# Side-chain replacements in a nanobody against a DUF116 protein

The target is a DUF116 domain-containing protein from a Euryarchaeota archaeon.

Target sequence: MEDLIEKVMKFGVDFGTRAAVKSVLSKLNADVDRADEVYVKIKNRLNMRAFTRVPYKDRVIFLPHCMRSSEKCQAEFGSDGYDCVHCGCCNISEIVIEAKRLGYRVHVVPGGSMVFKIWNRNPPKAALGVACYFELSEALEKIGHMGVPAVGVPLDRDGCKDTLVNVNEVLRVMRK

Starting nanobody, numbered sequentially along the chain: EVQLVESGGGLVQAGGSLRLSCVASGITVETAYLAWYRQPPGNERDWVATILYDAIYYADSVKGRFTVSRDNAKNTLYLQMNSLEPEDTATYYCWDIRNRIWGQGTLVTVSS

Predicted structure:
Amino acid sequence: MEDLIEKVMKFGVDFGTRAAVKSVLSKLNADVDRADEVYVKIKNRLNMRAFTRVPYKDRVIFLPHCMRSSEKCQAEFGSDGYDCVHCGCCNISEIVIEAKRLGYRVHVVPGGSMVFKIWNRNPPKAALGVACYFELSEALEKIGHMGVPAVGVPLDRDGCKDTLVNVNEVLRVMRK
Amino acid sequence: EVQLVESGGGLVQAGGSLRLSCVASGITVETAYLAWYRQPPGNERDWVATILYDAIYYADSVKGRFTVSRDNAKNTLYLQMNSLEPEDTATYYCWDIRNRIWGQGTLVTVSS
């Protein structure tokens, strides 16, 4: 993967769109089905310094509802997403506690439409997202056009419920 | 390897008190992400309380009656249970949220 990322970045053009990454992958005879993963990794590398320079109080973190325990989560849903009760039935609570301790705005959301509803009410100066590669690539592309530095941490797998993430990676990025 | 061992359960009359202990090995209780759960007879496990650093959260059903604390020197998590009710009858579990490890549980029976 790292060698592929380096080869794609050496084409040296504007990586403002997922389509641009797909085109370069095709020219390299690489697997174009990996375009979302490659795009997210490139955007993370390009955006990380700018993200790190934004104070925590001006950052937002978006967490996906599919990390919630589908059977046990009692969080109420509202205009700001799911309100975690910190029961520890999933890893969302640990991330929320640390994010709030640092000063982030935190939202647990069902999808991209709510991300941008929340965004438009109170735009942040930087964003961290946790989602599958497809959702991350779509969000990073849109946010990139707004001129706001954003980075993403992928879920361990795609799915609609009980998905996992590398919590240590989320915490590491969040603490930058 | 992470191990959690609960103790301190028993039979108590309504209105009484008990303190449960969860002795940990393989993790440091001071910084671990831990919860208390309970399983009433014939029912699913219910959340009781969560602790991470200085943040402590309680289920509404136990708020004001139960208190979580630590003894870092003993690497032990406590649940102080006051004003016990028959509805508090359950097997109580310590839960390591990050590692997804349960203790064996300790039975609390509250008689009316």
């Amino acid at each position: 993967m790292e060698d592929l990322i380096e080869k794609v970045m050496k084409f040296g053009v504007d990586f403002g769109t997922r389509a641009a990454v797909k085109s370069v992958l095709s020219k390299l005879n690489a697997d174009v089905d990996r375009a979302d993963e490659v795009y997210v990794k490139i955007k993370n590398r390009l955006n990380m310094r700018a993200f790190t320079r934004v104070p925590y109080k001006d950052r937002v973190i978006f967490l996906p509802h599919c990390m919630r325990s589908s059977e046990k989560c009692q969080a109420e849903f509202g205009s700001d997403g799911y309100d975690c009760v910190h029961c520890g039935c999933c890893n969302i609570s640990e991330i929320v506690i640390e994010a709030k301790r640092l000063g982030y705005r935190v939202h647990v959301v069902p999808g991209g439409s709510m991300v941008f509803k929340i965004w438009n009410r109170n735009p942040p100066k930087a964003a961290l997202g946790v989602a599958c590669y497809f959702e991350l690539s779509e969000a990073l592309e849109k946010i990139g056009h707004m001129g706001v530095p954003a980075v993403g941490v992928p879920l361990d797998r795609d799915g609609c419920k009980d998905t996992l993430v590398n919590v240590n990676e989320v915490l590491r990025v969040m603490r930058k | 390897e992470v191990q959690l061992v609960e103790s301190g359960g028993g039979l108590v009359q309504a209105g009484g008190s008990l303190r449960l202990s969860c002795v940990a090995s393989g993790i440091t209780v001071e910084t671990a992400y831990l919860a208390w759960y309970r399983q009433p007879p014939g029912n699913e496990r219910d959340w009781v309380a969560t602790i991470l650093y200085d943040a402590i959260y309680y289920a509404d059903s136990v708020k004001g009656r139960f208190t979580v604390s630590r003894d870092n020197a003993k690497n032990t998590l406590y649940l102080q249970m006051n004003s016990l009710e028959p509805e508090d009858t359950a097997t109580y579990y310590c839960w390591d949220i990050r590692n997804r490890i349960w203790g064996q549980g300790t039975l609390v029976t509250v008689s009316s």

All structures and binding effects described here are computed predictions, not measurements.

## Round 1: Y33L

Binder Y33, in CDR1, is replaced by leucine. The tyrosine lies against the target's helical residues S93 and E94, with hydrogen bonds to S93 and the backbone of E94.

Predicted binding is improved, and the variant becomes the incumbent, the design on which further replacements are made. L33 keeps contact with E94 but gives up the tyrosine's hydrogen bonds. Binder W47 and W95 also lose their bonds to the target backbone, while binder Y53 gains contact with target R101. These changes do not readily explain the gain, though a smaller side chain may fit more easily against the helix.

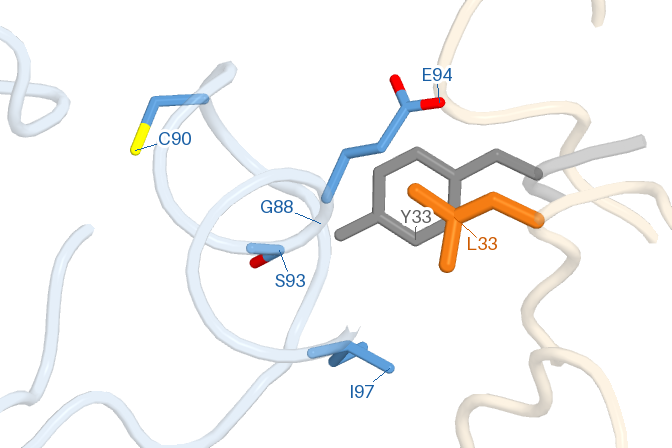
Y33L, with the old side chain in gray, the new one in orange, and target G88, C90, S93, E94 and I97 in blue. Only one of the repeated predictions is pictured each time, with dashes for its possible hydrogen bonds; some don't hold up in repeat predictions, and the text doesn't count them.

## Round 2: Y57A

In CDR2, binder Y57 rests against target H86, in a loop, and target I97, in a helix. Alanine cuts it back to a methyl group.

By the model, the variant is far less likely to bind, and Y57 stays. No reliable arrangement of the complex emerges. The aromatic ring probably supplies a broad surface that bridges loop and helix, a distance alanine cannot span.

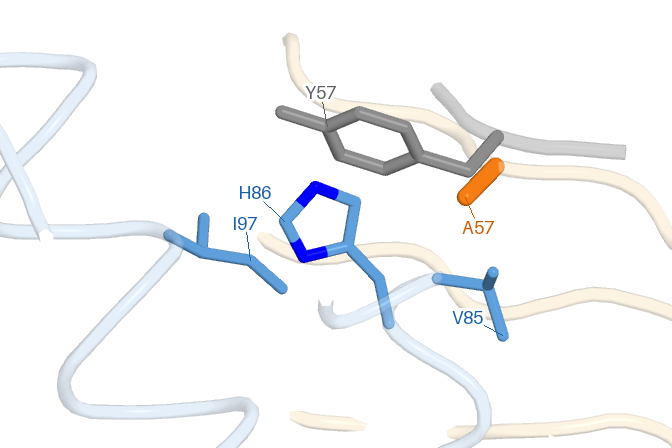
Y57A beside target V85, H86 and I97.

## Round 3: A55D

Binder A55, also in CDR2, only grazes target I97. Aspartate adds both bulk and a negative charge.

Predicted affinity is much lower, so the incumbent stands. The model cannot place this variant on the target with confidence. One plausible reason is that a carboxylate beside a hydrocarbon side chain sheds water without receiving hydrogen bonds in return.

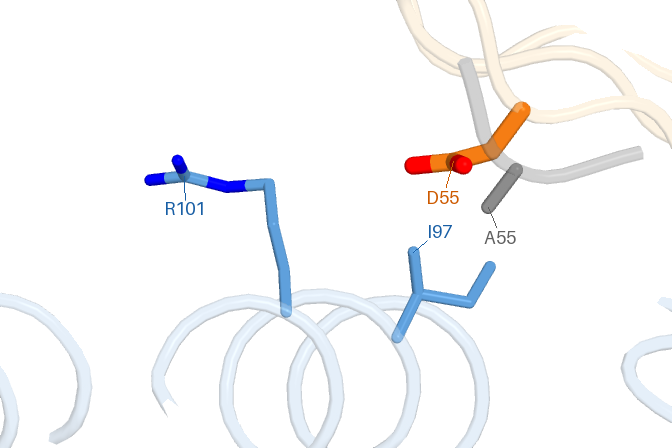
A55D with target I97 and R101.

## Round 4: T28I/A32S

Two CDR1 residues change together, T28 to isoleucine and A32 to serine. Neither has a persistent contact with the target in the incumbent.

The pair greatly improves predicted binding and joins Y33L in the new incumbent. I28 and S32 make no lasting target contact either, but other contacts shift. Binder L33 now meets target S93, binder L52 regains target E94, and binder W95 recovers its hydrogen bond to the backbone of target G88. Binder Y53 and I97 lose their contacts with target R101 and G88, respectively. An indirect effect on the shape of CDR1 is plausible, although neither replacement can be credited alone.

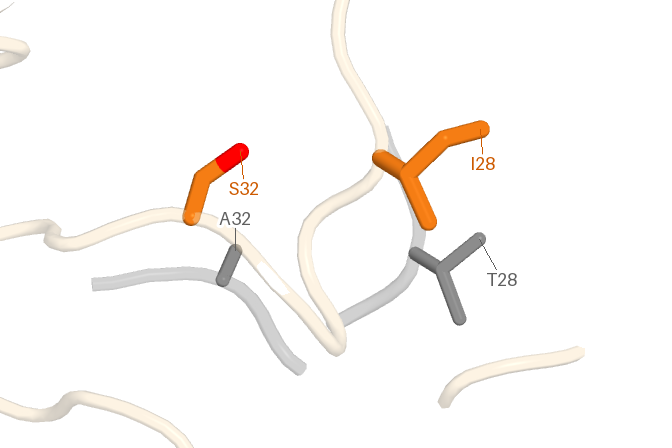
T28I/A32S, with no target residue near enough to be drawn.

## Round 5: Y53F/R100N

Binder Y53, in CDR2, brushes target E98 and R175, and binder R100, in CDR3, lightly touches target L164. The replacements remove a hydroxyl from the first and a positive charge from the second.

Predicted binding is reduced, and neither is kept. F53 lies against target R101, while N100 has no regular partner on the target. The contacts gained in round 4 are lost, although binder W95 and I97 now lean on target G88. The missing hydroxyl, the missing charge or both could be responsible.

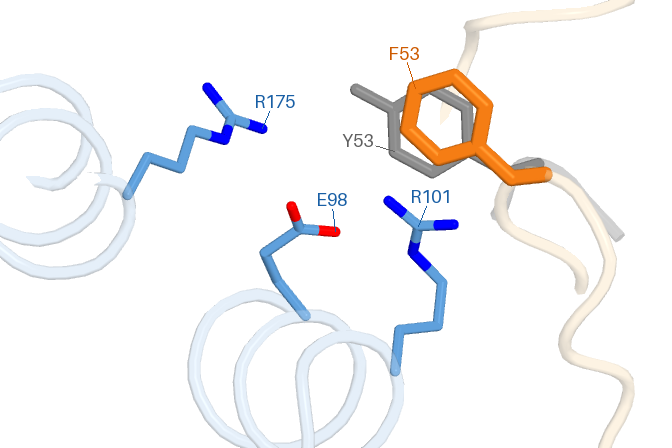
Y53F among target E98, R101 and R175.

## Round 6: L52Y/R100Y

Binder L52, in CDR2, sits against E94 and I97 of the target helix, while binder R100 has only its marginal contact with target L164. Both become tyrosine.

This design is much less likely to bind, by the model, and is set aside. Y52 touches target I97 and E98 rather than E94, and Y100 makes no stable contact. Binder W95 again loses its backbone hydrogen bond. The larger ring at position 52 may displace the binder along the helix, but its effect cannot be separated from that of R100Y.

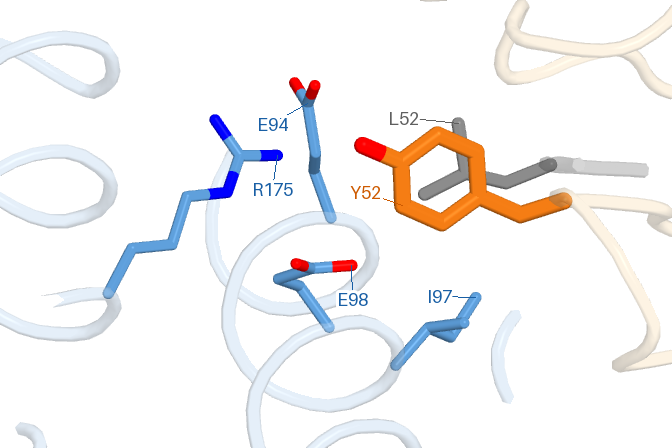
L52Y with target E94, I97, E98 and R175.

## Round 7: T50I

Binder T50, in CDR2, forms a hydrogen bond to the backbone of target H86. Isoleucine keeps threonine's branched shape but has an ethyl group in place of the hydroxyl.

The result is a large reduction in predicted binding, and T50 is retained. The variant has no dependable modelled position on the target. Its side chain cannot form the hydrogen bond, and the added bulk may also crowd the target loop.

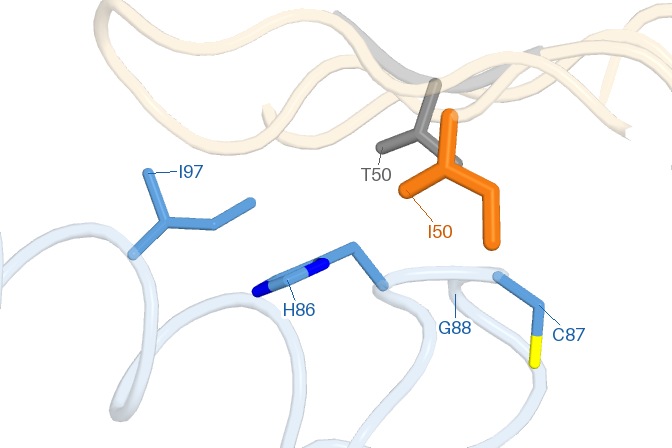
T50I laid onto the earlier design's pose, with target H86, C87, G88 and I97.

## Round 8: T50Q/W95H

Glutamine replaces binder T50, and histidine replaces binder W95 in CDR3. The original residues form hydrogen bonds to the target backbone at H86 and G88, respectively.

Predicted affinity falls far below that of the incumbent, which remains in place. Q50 keeps the bond to H86, presses against that residue and adds a bond to target S93. H95, however, has no sustained contact, and binder Y37 shifts its backbone bond from target C87 to G88. The cost could come from losing the tryptophan or from accommodating the longer glutamine. Either way, new hydrogen bonds do not guarantee a better prediction.

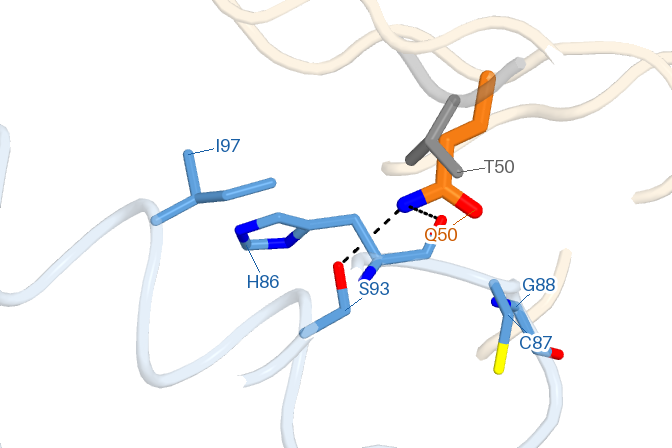
T50Q near target H86, C87, G88, S93 and I97.

## Round 9: A55G

Glycine removes the methyl group of binder A55, the residue that just reaches target I97.

The model rates the variant far less likely to bind, so alanine stays. G55 has no consistent contact, and the rest of CDR2 rearranges. Binder Y57 loses target I97, binder L52 trades target E94 for H86, and binder T50 and Y53 gain hydrogen bonds. Taken with A55D, this suggests that a small, uncharged side chain helps hold CDR2 in shape, with glycine too flexible and aspartate too large or polar.

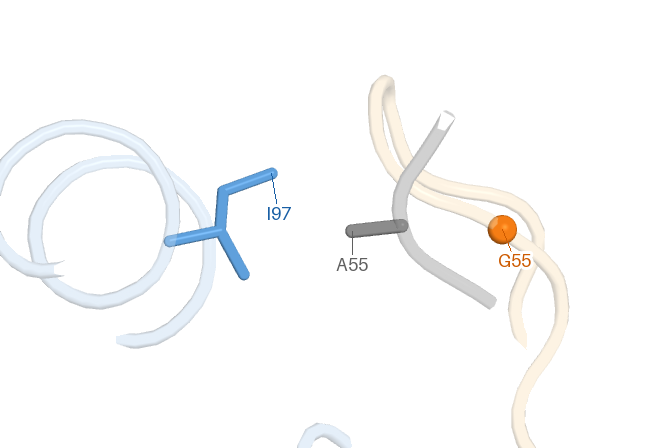
A55G next to target I97.

## Round 10: I97M/R98T

In CDR3, binder I97 lies against target C89 and C90. Its neighbor R98 forms a salt bridge with target E94, touches V167 and makes a hydrogen bond to N168. They become methionine and threonine, respectively.

Predicted binding is sharply reduced, and the pair is discarded. M97 spreads over target G88, C89, C90 and N91, but T98 hardly reaches E94. Loss of the arginine's charge and length is a likely cause, though the paired change does not isolate it.

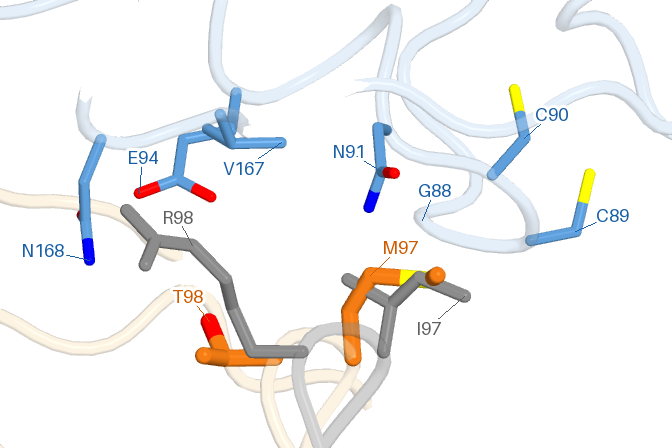
I97M/R98T with target G88, C89, C90, N91, E94, V167 and N168.

## Round 11: L52N

Binder L52, which contacts target E94 and I97, is changed to asparagine, a polar residue of roughly similar shape.

The variant has much lower predicted affinity and is not carried forward. The model finds no convincing bound arrangement. Leucine probably suits this site because it covers nonpolar surface on target I97 and the carbon stem of E94, where an amide would be a poor match.

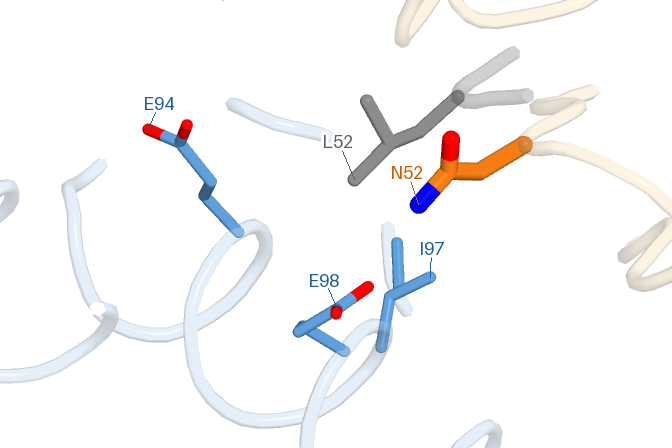
L52N beside target E94, I97 and E98.

## Round 12: T50L

Leucine takes the place of binder T50, the hydrogen-bond partner of the target H86 backbone.

Binding becomes far less likely, by the model, and the incumbent keeps its threonine. L50 touches H86 without forming the bond, and binder L33 loses contact with target S93. Isoleucine, leucine and glutamine are all larger than threonine, and every design carrying one of them here fares poorly. The site appears to need a side chain that is both short and polar.

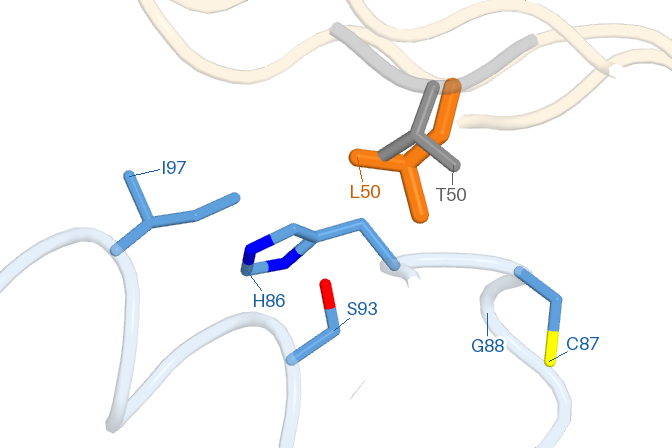
T50L with target H86, C87, G88, S93 and I97.

## Round 13: Y53S

Binder Y53 makes only glancing contact with target E98 and R175. Serine retains a hydroxyl but removes the ring.

Predicted binding is greatly reduced, leaving the incumbent unchanged. S53 has no lasting contact with the target, and no other contacts change, so the contacts do not explain the size of the effect. The ring may support the conformation of CDR2.

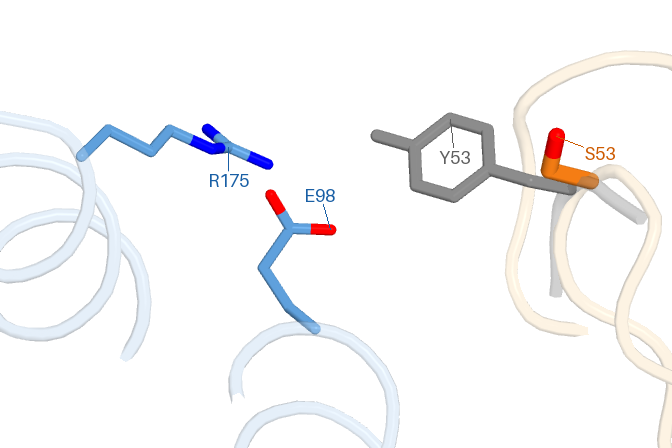
Y53S near target E98 and R175.

## Round 14: I97T

Binder I97, resting on the target loop at C89 and C90, becomes the smaller and more polar threonine.

Predicted affinity is higher, and this variant becomes the incumbent. T97 touches target G88 and C90 and forms a hydrogen bond to the G88 backbone. Binder T50 also gains a bond to the backbone of target C87. Glycine leaves its main chain accessible, so a short hydroxyl-bearing residue probably complements this loop better than a hydrocarbon does. The reverse exchange at position 50, in round 7, points the same way.

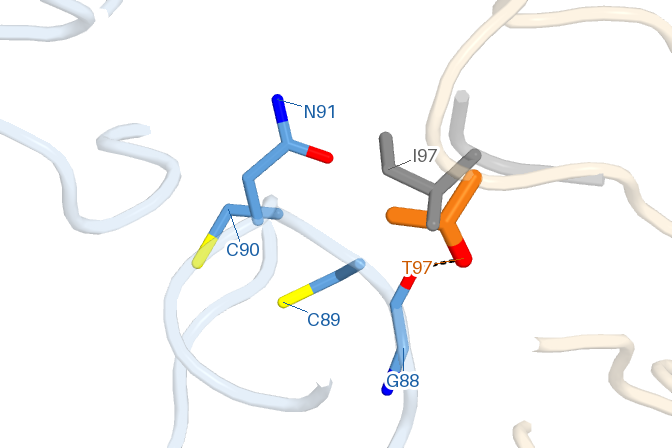
Binder I97T with target G88, C89, C90 and N91.

## Round 15: L52V/R98A

Valine shortens binder L52, which meets target E94 and I97. Alanine truncates binder R98, which engages target E94, V167 and N168.

Together they lower predicted affinity by a wide margin, and the incumbent is retained. No trustworthy model of the complex results. Both original residues contact E94, so shortening them may undermine the hold on that helix, but their separate contributions are unknown.

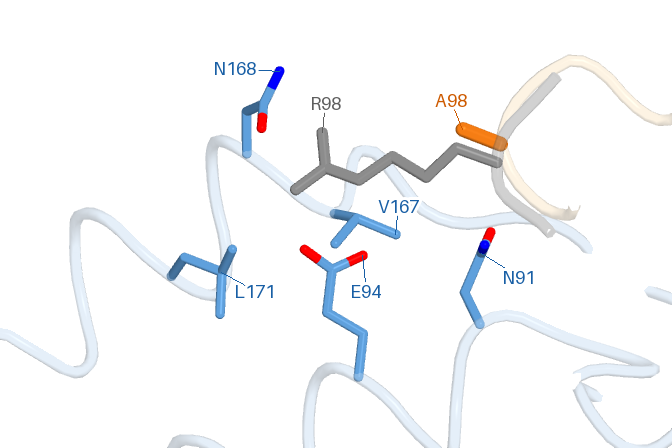
R98A with target N91, E94, V167, N168 and L171.

## The design carrying T28I/A32S/Y33L/I97T

The best design overall combines the replacements from rounds 1, 4 and 14. By the model, it is far more likely to bind than the starting nanobody, and its interface is predicted with confidence.

Final sequence: EVQLVESGGGLVQAGGSLRLSCVASGIIVETSLLAWYRQPPGNERDWVATILYDAIYYADSVKGRFTVSRDNAKNTLYLQMNSLEPEDTATYYCWDTRNRIWGQGTLVTVSS

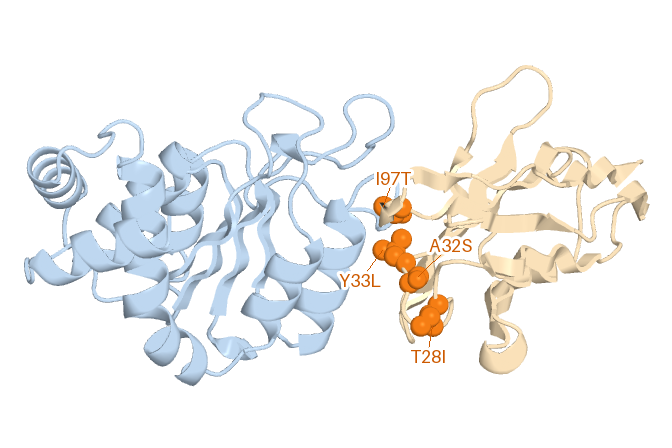
The whole final complex, with the target in pale blue, the binder in pale orange and the side chains that differ from the start as orange spheres.

## What this target wants from a binder

The predictions favor hydrogen bonds to the backbone of the target loop from H86 to G88. Binder T50 bonds to H86 and C87, framework residues Y37 and W47 to C87, and W95 and T97 to G88. Short, polar threonine is the best residue tried at both 50 and 97.

Against the adjoining helix, they favor well-fitted nonpolar surface. Binder L33 covers target S93 and E94, binder L52 covers E94 and I97, and the ring of binder Y57 spans H86 and I97. The long, positive side chain of binder R98 links target E94 with V167 and N168 and appears worth keeping, although it is replaced only in paired changes.

Away from the main contacts, the predictions favor alanine at binder position 55, tyrosine at 53 and the I28/S32 pair. They argue against larger hydrophobic residues at 50, asparagine at 52, aspartate or glycine at 55, and removal of the ring at 53 or 57. With less certainty, because the evidence comes from paired replacements, they also discourage resizing L52 or replacing W95 or R100.